The target is a PKD domain-containing protein from Nonomuraea zeae.

Target sequence: MCIRERISILAIDLSAGPGQSDAAGCYMPPVHFQTSVESSRQGVWVSYAWLVDGKSVSSGRSWVPEDEYTAFVTSGQYMLKAGHHTVTLRVTSPSATSKSLSFDVCALETW

Starting binder: MSKEEYVDELWAILLRIQDNDGRVSKKEVKEARKIIKEIAKLDPDGKKALKIIDEAIKEFSSSRKGKIKFYWKMAKIIAILMGIDQ

Predicted complex (target, then binder):
């Protein structure tokens, strides 16, 4: 019997400012991230940090209810410069794991 | 009030507009300009921001497209005031 907690991070969902072009694939700032974290155990705290381009921008904990296997994780709103970025959710407890999403931010001057 | 506190107020306005699907109101336009005018007293980037918002007000259209364009001008202003290169 393995006593290690199993944690998996679902696909990171990105929300952005209005008027973003679906065809262009770039997002208008500010950006906001959310996902779900699945846990093999119920009734545990999931400790995490959000990183943008390798830099921690926030940290926190989310609760997995005693009758569920999932914690919802959200970020703040971030004003990012135009260009390519990578967001990472890093879970440190109960088990270490991470998941990343790469995306592009539109230049505000073109709009 | 500090520049940073004024920028936080602009940020709150921007997010309120975003929560309303980019539908900026005339009240929000006036509120944002008032704050930017105060920043212009404290910081040279505030003077740049004041020029941008005054031009955006001149071009303002109450159509959905016009309201979204104003939102983008506000986002640009906030990026400038935060030192984010755009």

All structures and binding outcomes here are computed predictions, and none comes from an assay.

## Mutant 1: D21F and A75T

The template, meaning the best design so far, begins as the starting binder. Its loop residue Asp21 grazes target Pro18, and Ala75 in helix 4 rests against target Leu108. With D21F and A75T, does binding match, exceed or fall short of the template's?

Prediction: It matches, and the template stays. Phe21 meets target Pro18 and Thr75 adds target Pro29 and Met79, without evident benefit.

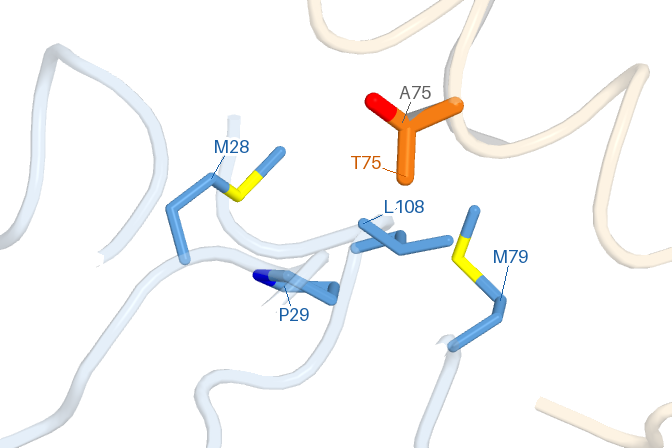
A75T near target Pro29, Met79 and Leu108, with the old side chain gray, the new one orange and target residues blue. In every panel, a dashed line is a polar contact in that particular model; the discussion ignores those that don't recur across predictions.

## Mutant 2: D21N and A75M

The same binder residues, beside target Pro18 and Leu108, take different side chains. What is the net effect of D21N and A75M?

Prediction: A loss of binding, so the template stays. No reliable pose emerges. Methionine may be too long for position 75, though Asn21 could contribute.

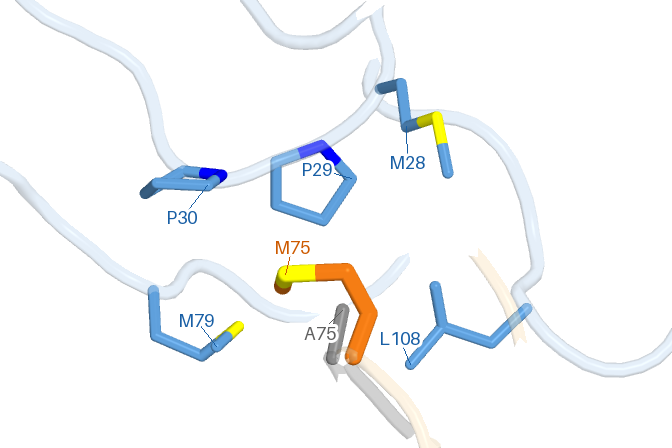
A75M with target Pro29, Met79 and Leu108.

## Mutant 3: A75S

Binder Ala75, against target Leu108, now changes alone. Does A75S improve binding?

Prediction: No, it is roughly neutral and is not kept. Ser75 hydrogen-bonds to the backbone of target Pro29 and touches Trp111. The new bond may only repay the cost of stripping water from the hydroxyl.

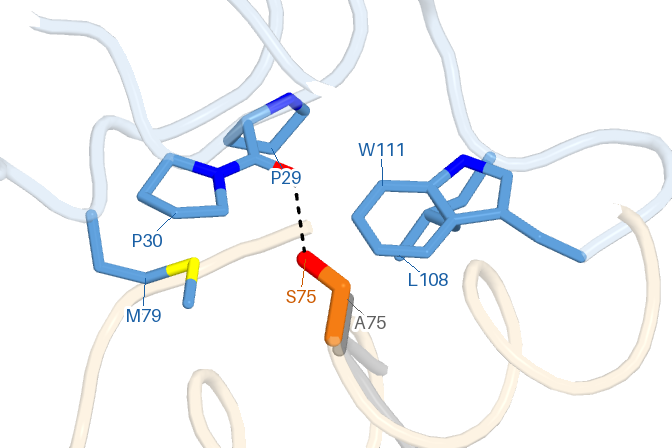
A75S with target Pro29, Leu108 and Trp111.

## Mutant 4: G22D

Gly22, in a binder loop, brushes target Pro18. What does G22D do to binding?

Prediction: Nothing notable, so the template stays. Asp22 lies against target Pro18, while binder Ile68 gains target Gly19 and binder Trp72 loses its packing on Pro18. These shifts may cancel.

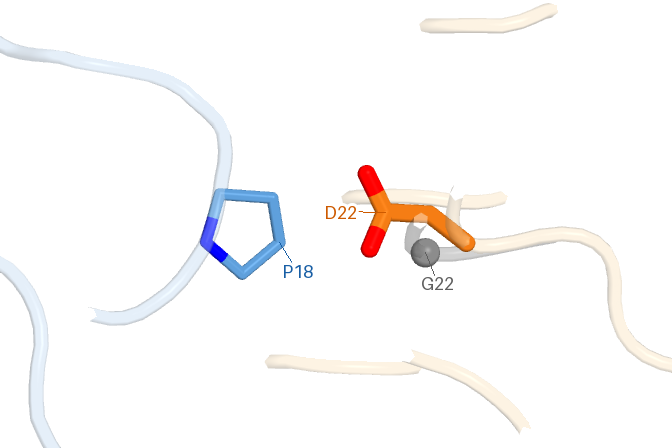
G22D with target Pro18.

## Mutant 5: A75G and I84T

Binder Ala75 touches target Leu108, and Ile84, in the binder's tail, contacts target Met79 and Lys81. With A75G and I84T, does binding hold, rise or fall?

Prediction: It falls, and both changes are dropped. The pose is uncertain. Both remove nonpolar surface, and glycine may also loosen helix 4.

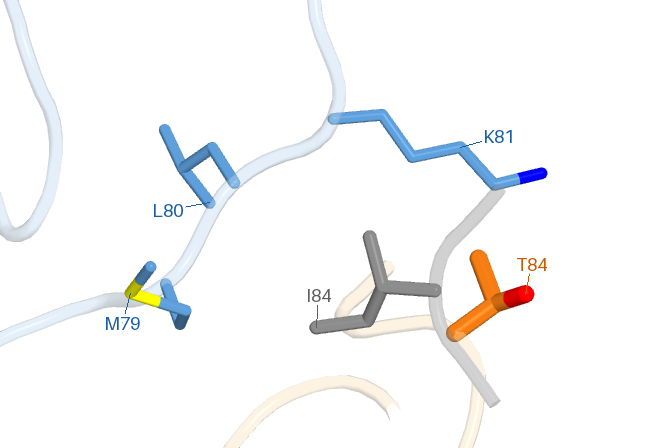
I84T with target Met79, Leu80 and Lys81.

## Mutant 6: E55K and K76L

Binder Glu55 in helix 3 has no lasting target contact, while Lys76 in helix 4 leans on target Leu108. What is the net effect of E55K and K76L?

Prediction: A gain in binding, and this becomes the template. Leu76 contacts target Leu108 and Glu109, while Lys55 makes no steady contact. Leucine plausibly suits the nonpolar Leu108 better than lysine does, but neither change is tested alone.

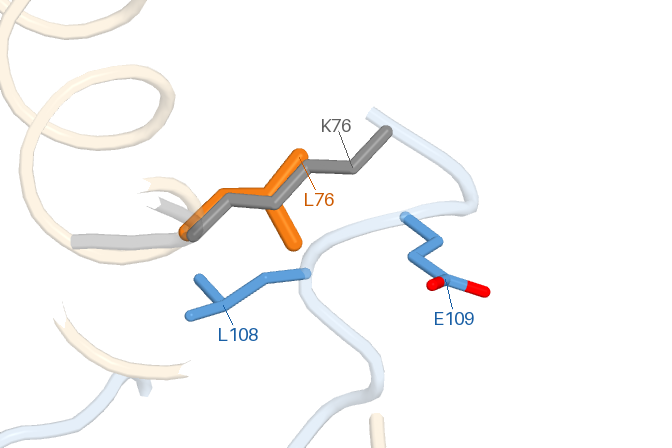
K76L with target Leu108 and Glu109.

## Mutant 7: L14F and A75K

Binder Leu14 in helix 1 sits against target Pro30, and Ala75 against target Leu108. Do L14F and A75K improve binding?

Prediction: No, they make it far worse and are discarded. No dependable pose is found. Either larger side chain could crowd the interface, and lysine may bring a charge into nonpolar surroundings.

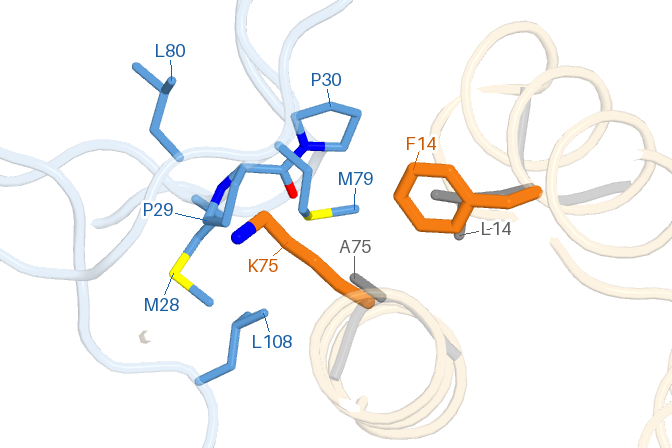
A75K and L14F laid onto the template's pose, with target Pro29, Pro30, Met79 and Leu108.

## Mutant 8: Y71F and Q86W

Binder Tyr71 in helix 4 covers target Gly17 and Pro18. The binder's terminal Gln86 touches target Leu108 and hydrogen-bonds to the Leu80 backbone. What do Y71F and Q86W do to binding?

Prediction: They weaken it, so the template stays. Phe71 contacts target Pro18 and Pro30, and Trp86 spreads from Leu108 across Pro29, Met79, Leu80 and Lys81. However, the hydrogen bond disappears, and binder Trp72, Ala75 and Ala79 lose contacts. The bulky tail may displace helix 4, or the tyrosine hydroxyl may be missed.

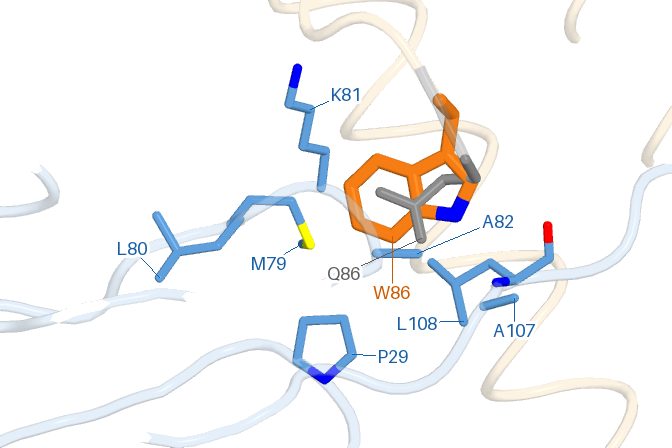
Q86W with target Pro29, Met79, Leu80, Lys81 and Leu108.

## Mutant 9: K3F, K65E and K69R

Binder Lys3 in helix 1 and Lys65 in helix 4 have no steady target contact, and nearby Lys69 skims target Trp111. With K3F, K65E and K69R, does binding match, exceed or trail the template's?

Prediction: It exceeds it, and all three changes carry forward. Their contacts are essentially unchanged and do not explain the gain.

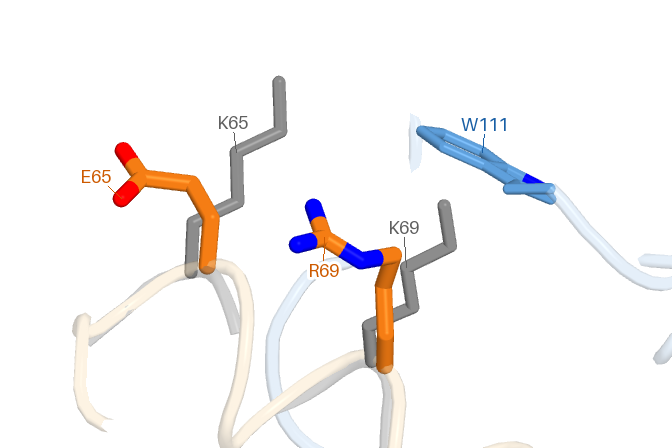
K69R and K65E with target Trp111.

## Mutant 10: W72R

Binder Trp72 in helix 4 touches target Gly19, Met28 and Trp111 and hydrogen-bonds to the Pro18 backbone. What is the net effect of W72R?

Prediction: A large gain in binding, making this the template. Arg72 lies along target Met28, Leu108 and Thr110 and hydrogen-bonds to the backbones of Ala107 and Leu108. Binder Tyr71 gains target Met28 and a hydrogen bond to the Pro29 backbone, while binder Gln18 reaches target Ala16. Arginine's long, flexible side chain probably reaches backbone carbonyls that the rigid tryptophan cannot, and may let its neighbors settle closer.

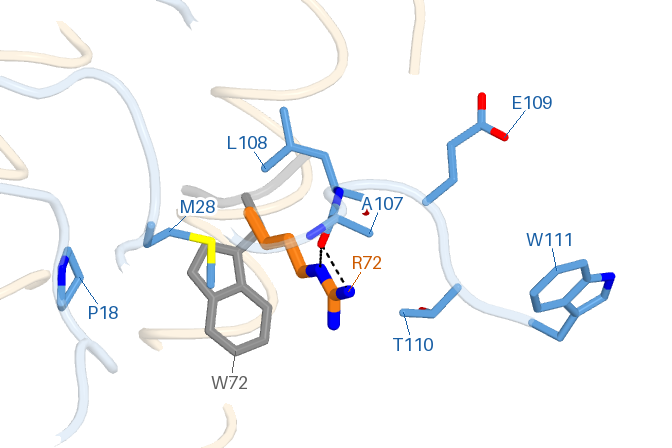
W72R with target Met28, Ala107, Leu108, Thr110 and Trp111.

## Mutant 11: W11G and G22M

Binder Trp11 in helix 1 spans target Pro30, Gln77 and Met79, while Gly22 brushes target Pro18. Do W11G and G22M improve binding?

Prediction: No, it becomes far worse, and the template stays. Met22 meets target Pro18, but Gly11 has no stable contact, the pose shifts, and binder Gln18 loses its hold. Removing the broad tryptophan ring is the likelier cause, though it is not isolated.

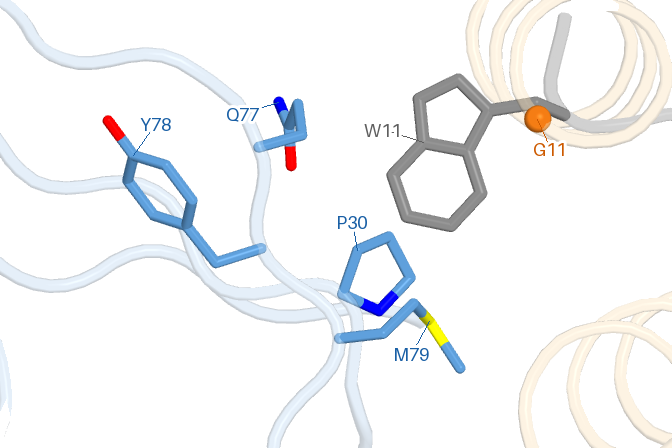
W11G with target Pro30, Gln77 and Met79.

## Mutant 12: Q18S

Binder Gln18 in helix 1 contacts target Ala16 and Gly17 and hydrogen-bonds to the Pro30 backbone. What does Q18S do to binding?

Prediction: Binding holds steady, and the change is not kept. Ser18 only grazes target Ala16, Gly17 and Pro18, and binder Ile68 and Tyr71 give up some packing. The glutamine's hydrogen bond appears dispensable.

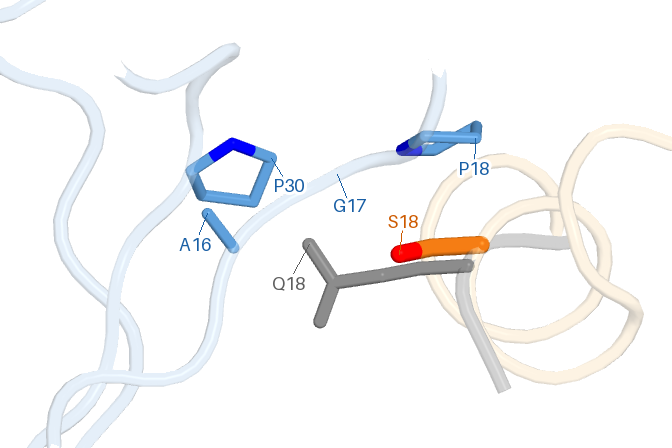
Q18S with target Ala16, Gly17, Pro18 and Pro30.

## Mutant 13: A79V and Q86Y

Binder Ala79 in helix 4 faces target Met79, and Gln86 touches target Leu108. With A79V and Q86Y, does binding hold, rise or fall?

Prediction: It falls, so both are dropped. Val79 adds target Leu108 and Tyr86 moves to Glu109, but binder Met82 loses target Met79 and binder Ile84 loses target Lys81. Added bulk may pry this end of the binder away.

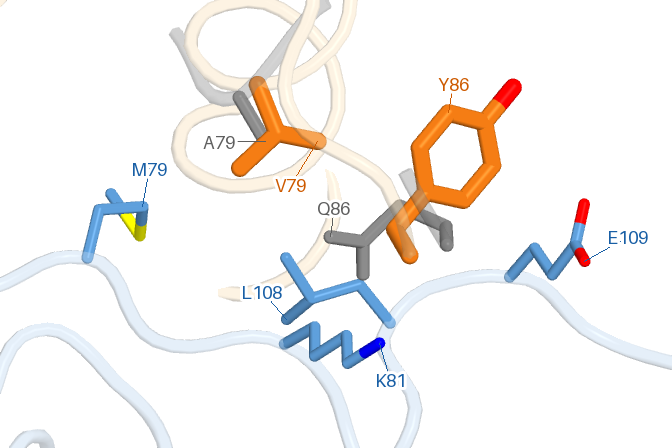
Q86Y and A79V with target Met79, Lys81, Leu108 and Glu109.

## Mutant 14: Y71D and A79V

Binder Tyr71 now contacts target Gly17, Pro18, Met28 and Pro29 and hydrogen-bonds to the Pro29 backbone. Binder Ala79 faces target Met79. What is the net effect of Y71D and A79V?

Prediction: A large loss of binding, with no trustworthy pose, and the template stays. Aspartate probably cannot replace a ring among these largely nonpolar residues, though Val79 may share the blame.

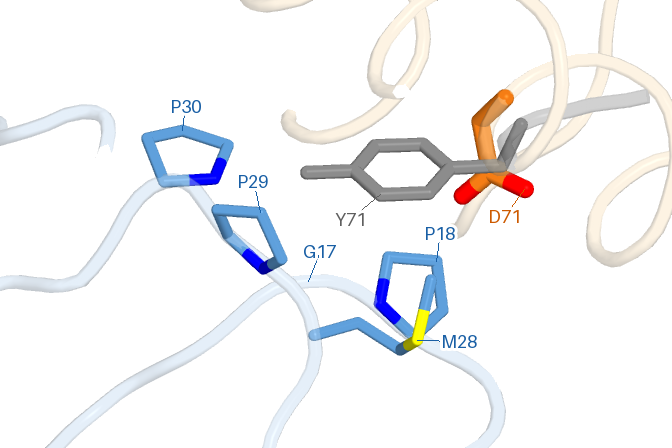
Y71D with target Gly17, Pro18, Met28 and Pro29.

## Mutant 15: W11F and I84F

Binder Trp11 covers target Pro30, Gln77 and Met79, and binder Ile84 meets target Met79 and Lys81. Do W11F and I84F improve binding?

Prediction: No, they worsen it and are set aside. Phe11 keeps the same partners, but Phe84 loses target Lys81, and binder Ala79 and Gln86 lose contacts. A smaller ring at 11 or a poorer fit at 84 could be responsible.

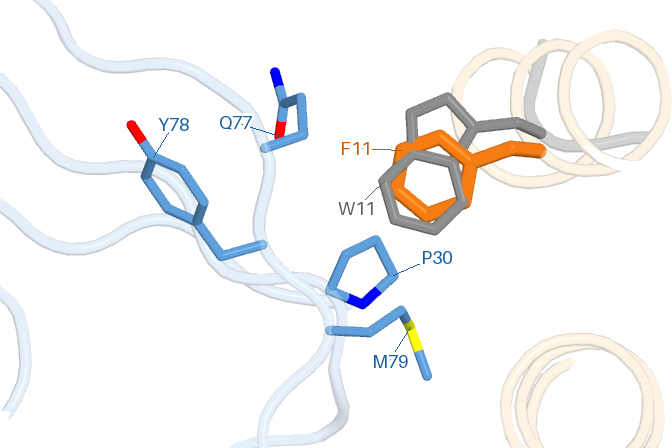
W11F with target Pro30, Gln77 and Met79.

## Mutant 16: Q18E

Binder Gln18 lies by target Ala16 and Gly17, hydrogen-bonded to the Pro30 backbone. What does Q18E do to binding?

Prediction: It weakens binding greatly and is not kept. Glu18 barely reaches target Ala16, and binder Tyr71 loses target Met28 and Pro29, including its hydrogen bond. Since serine is tolerated, the likely problem is negative charge near backbone carbonyls.

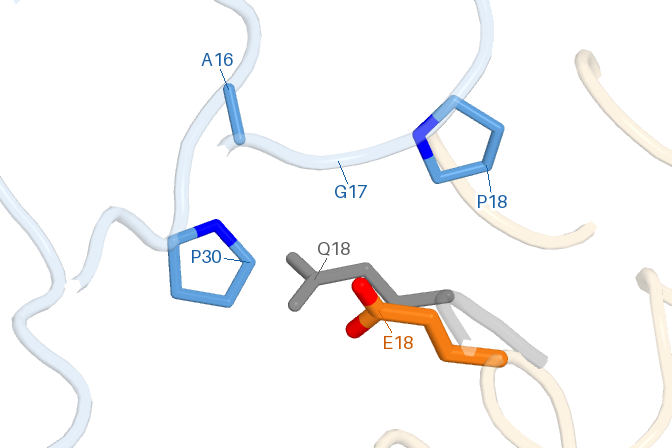
Q18E with target Ala16, Gly17, Pro18 and Pro30.

## What this target wants

The best design is mutant 10, carrying K3F, E55K, K65E, K69R, W72R and K76L. It has a confidently modelled interface and is predicted to bind far better than the starting binder.

Final binder: MSFEEYVDELWAILLRIQDNDGRVSKKEVKEARKIIKEIAKLDPDGKKALKIIDKAIKEFSSSREGKIRFYRKMALIIAILMGIDQ

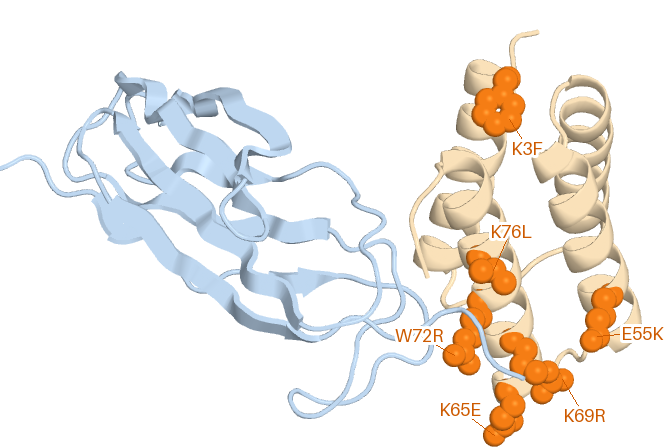
The final complex, with the target pale blue, the binder pale orange and side chains that differ from the start as orange spheres.

The predictions favor a binder that lays helices 1 and 4 across the target's loops, combining nonpolar packing with backbone hydrogen bonds. The clearest preference is binder Arg72, reaching the backbone of target Ala107 and Leu108. Binder position 18 accepts neutral glutamine or serine but not glutamate.

Evidence from combined changes favors binder Trp11 over target Pro30, Gln77 and Met79, binder Tyr71 against target Pro18, Met28 and Pro29, and binder Leu76 beside target Leu108. Binder Ala79 and Ile84 suit target Met79, and position 75 takes small alanine, serine or threonine. The same evidence argues against glycine or long side chains at 75, losing the rings at 11 and 71, and adding bulk at 14, 79, 84 or 86.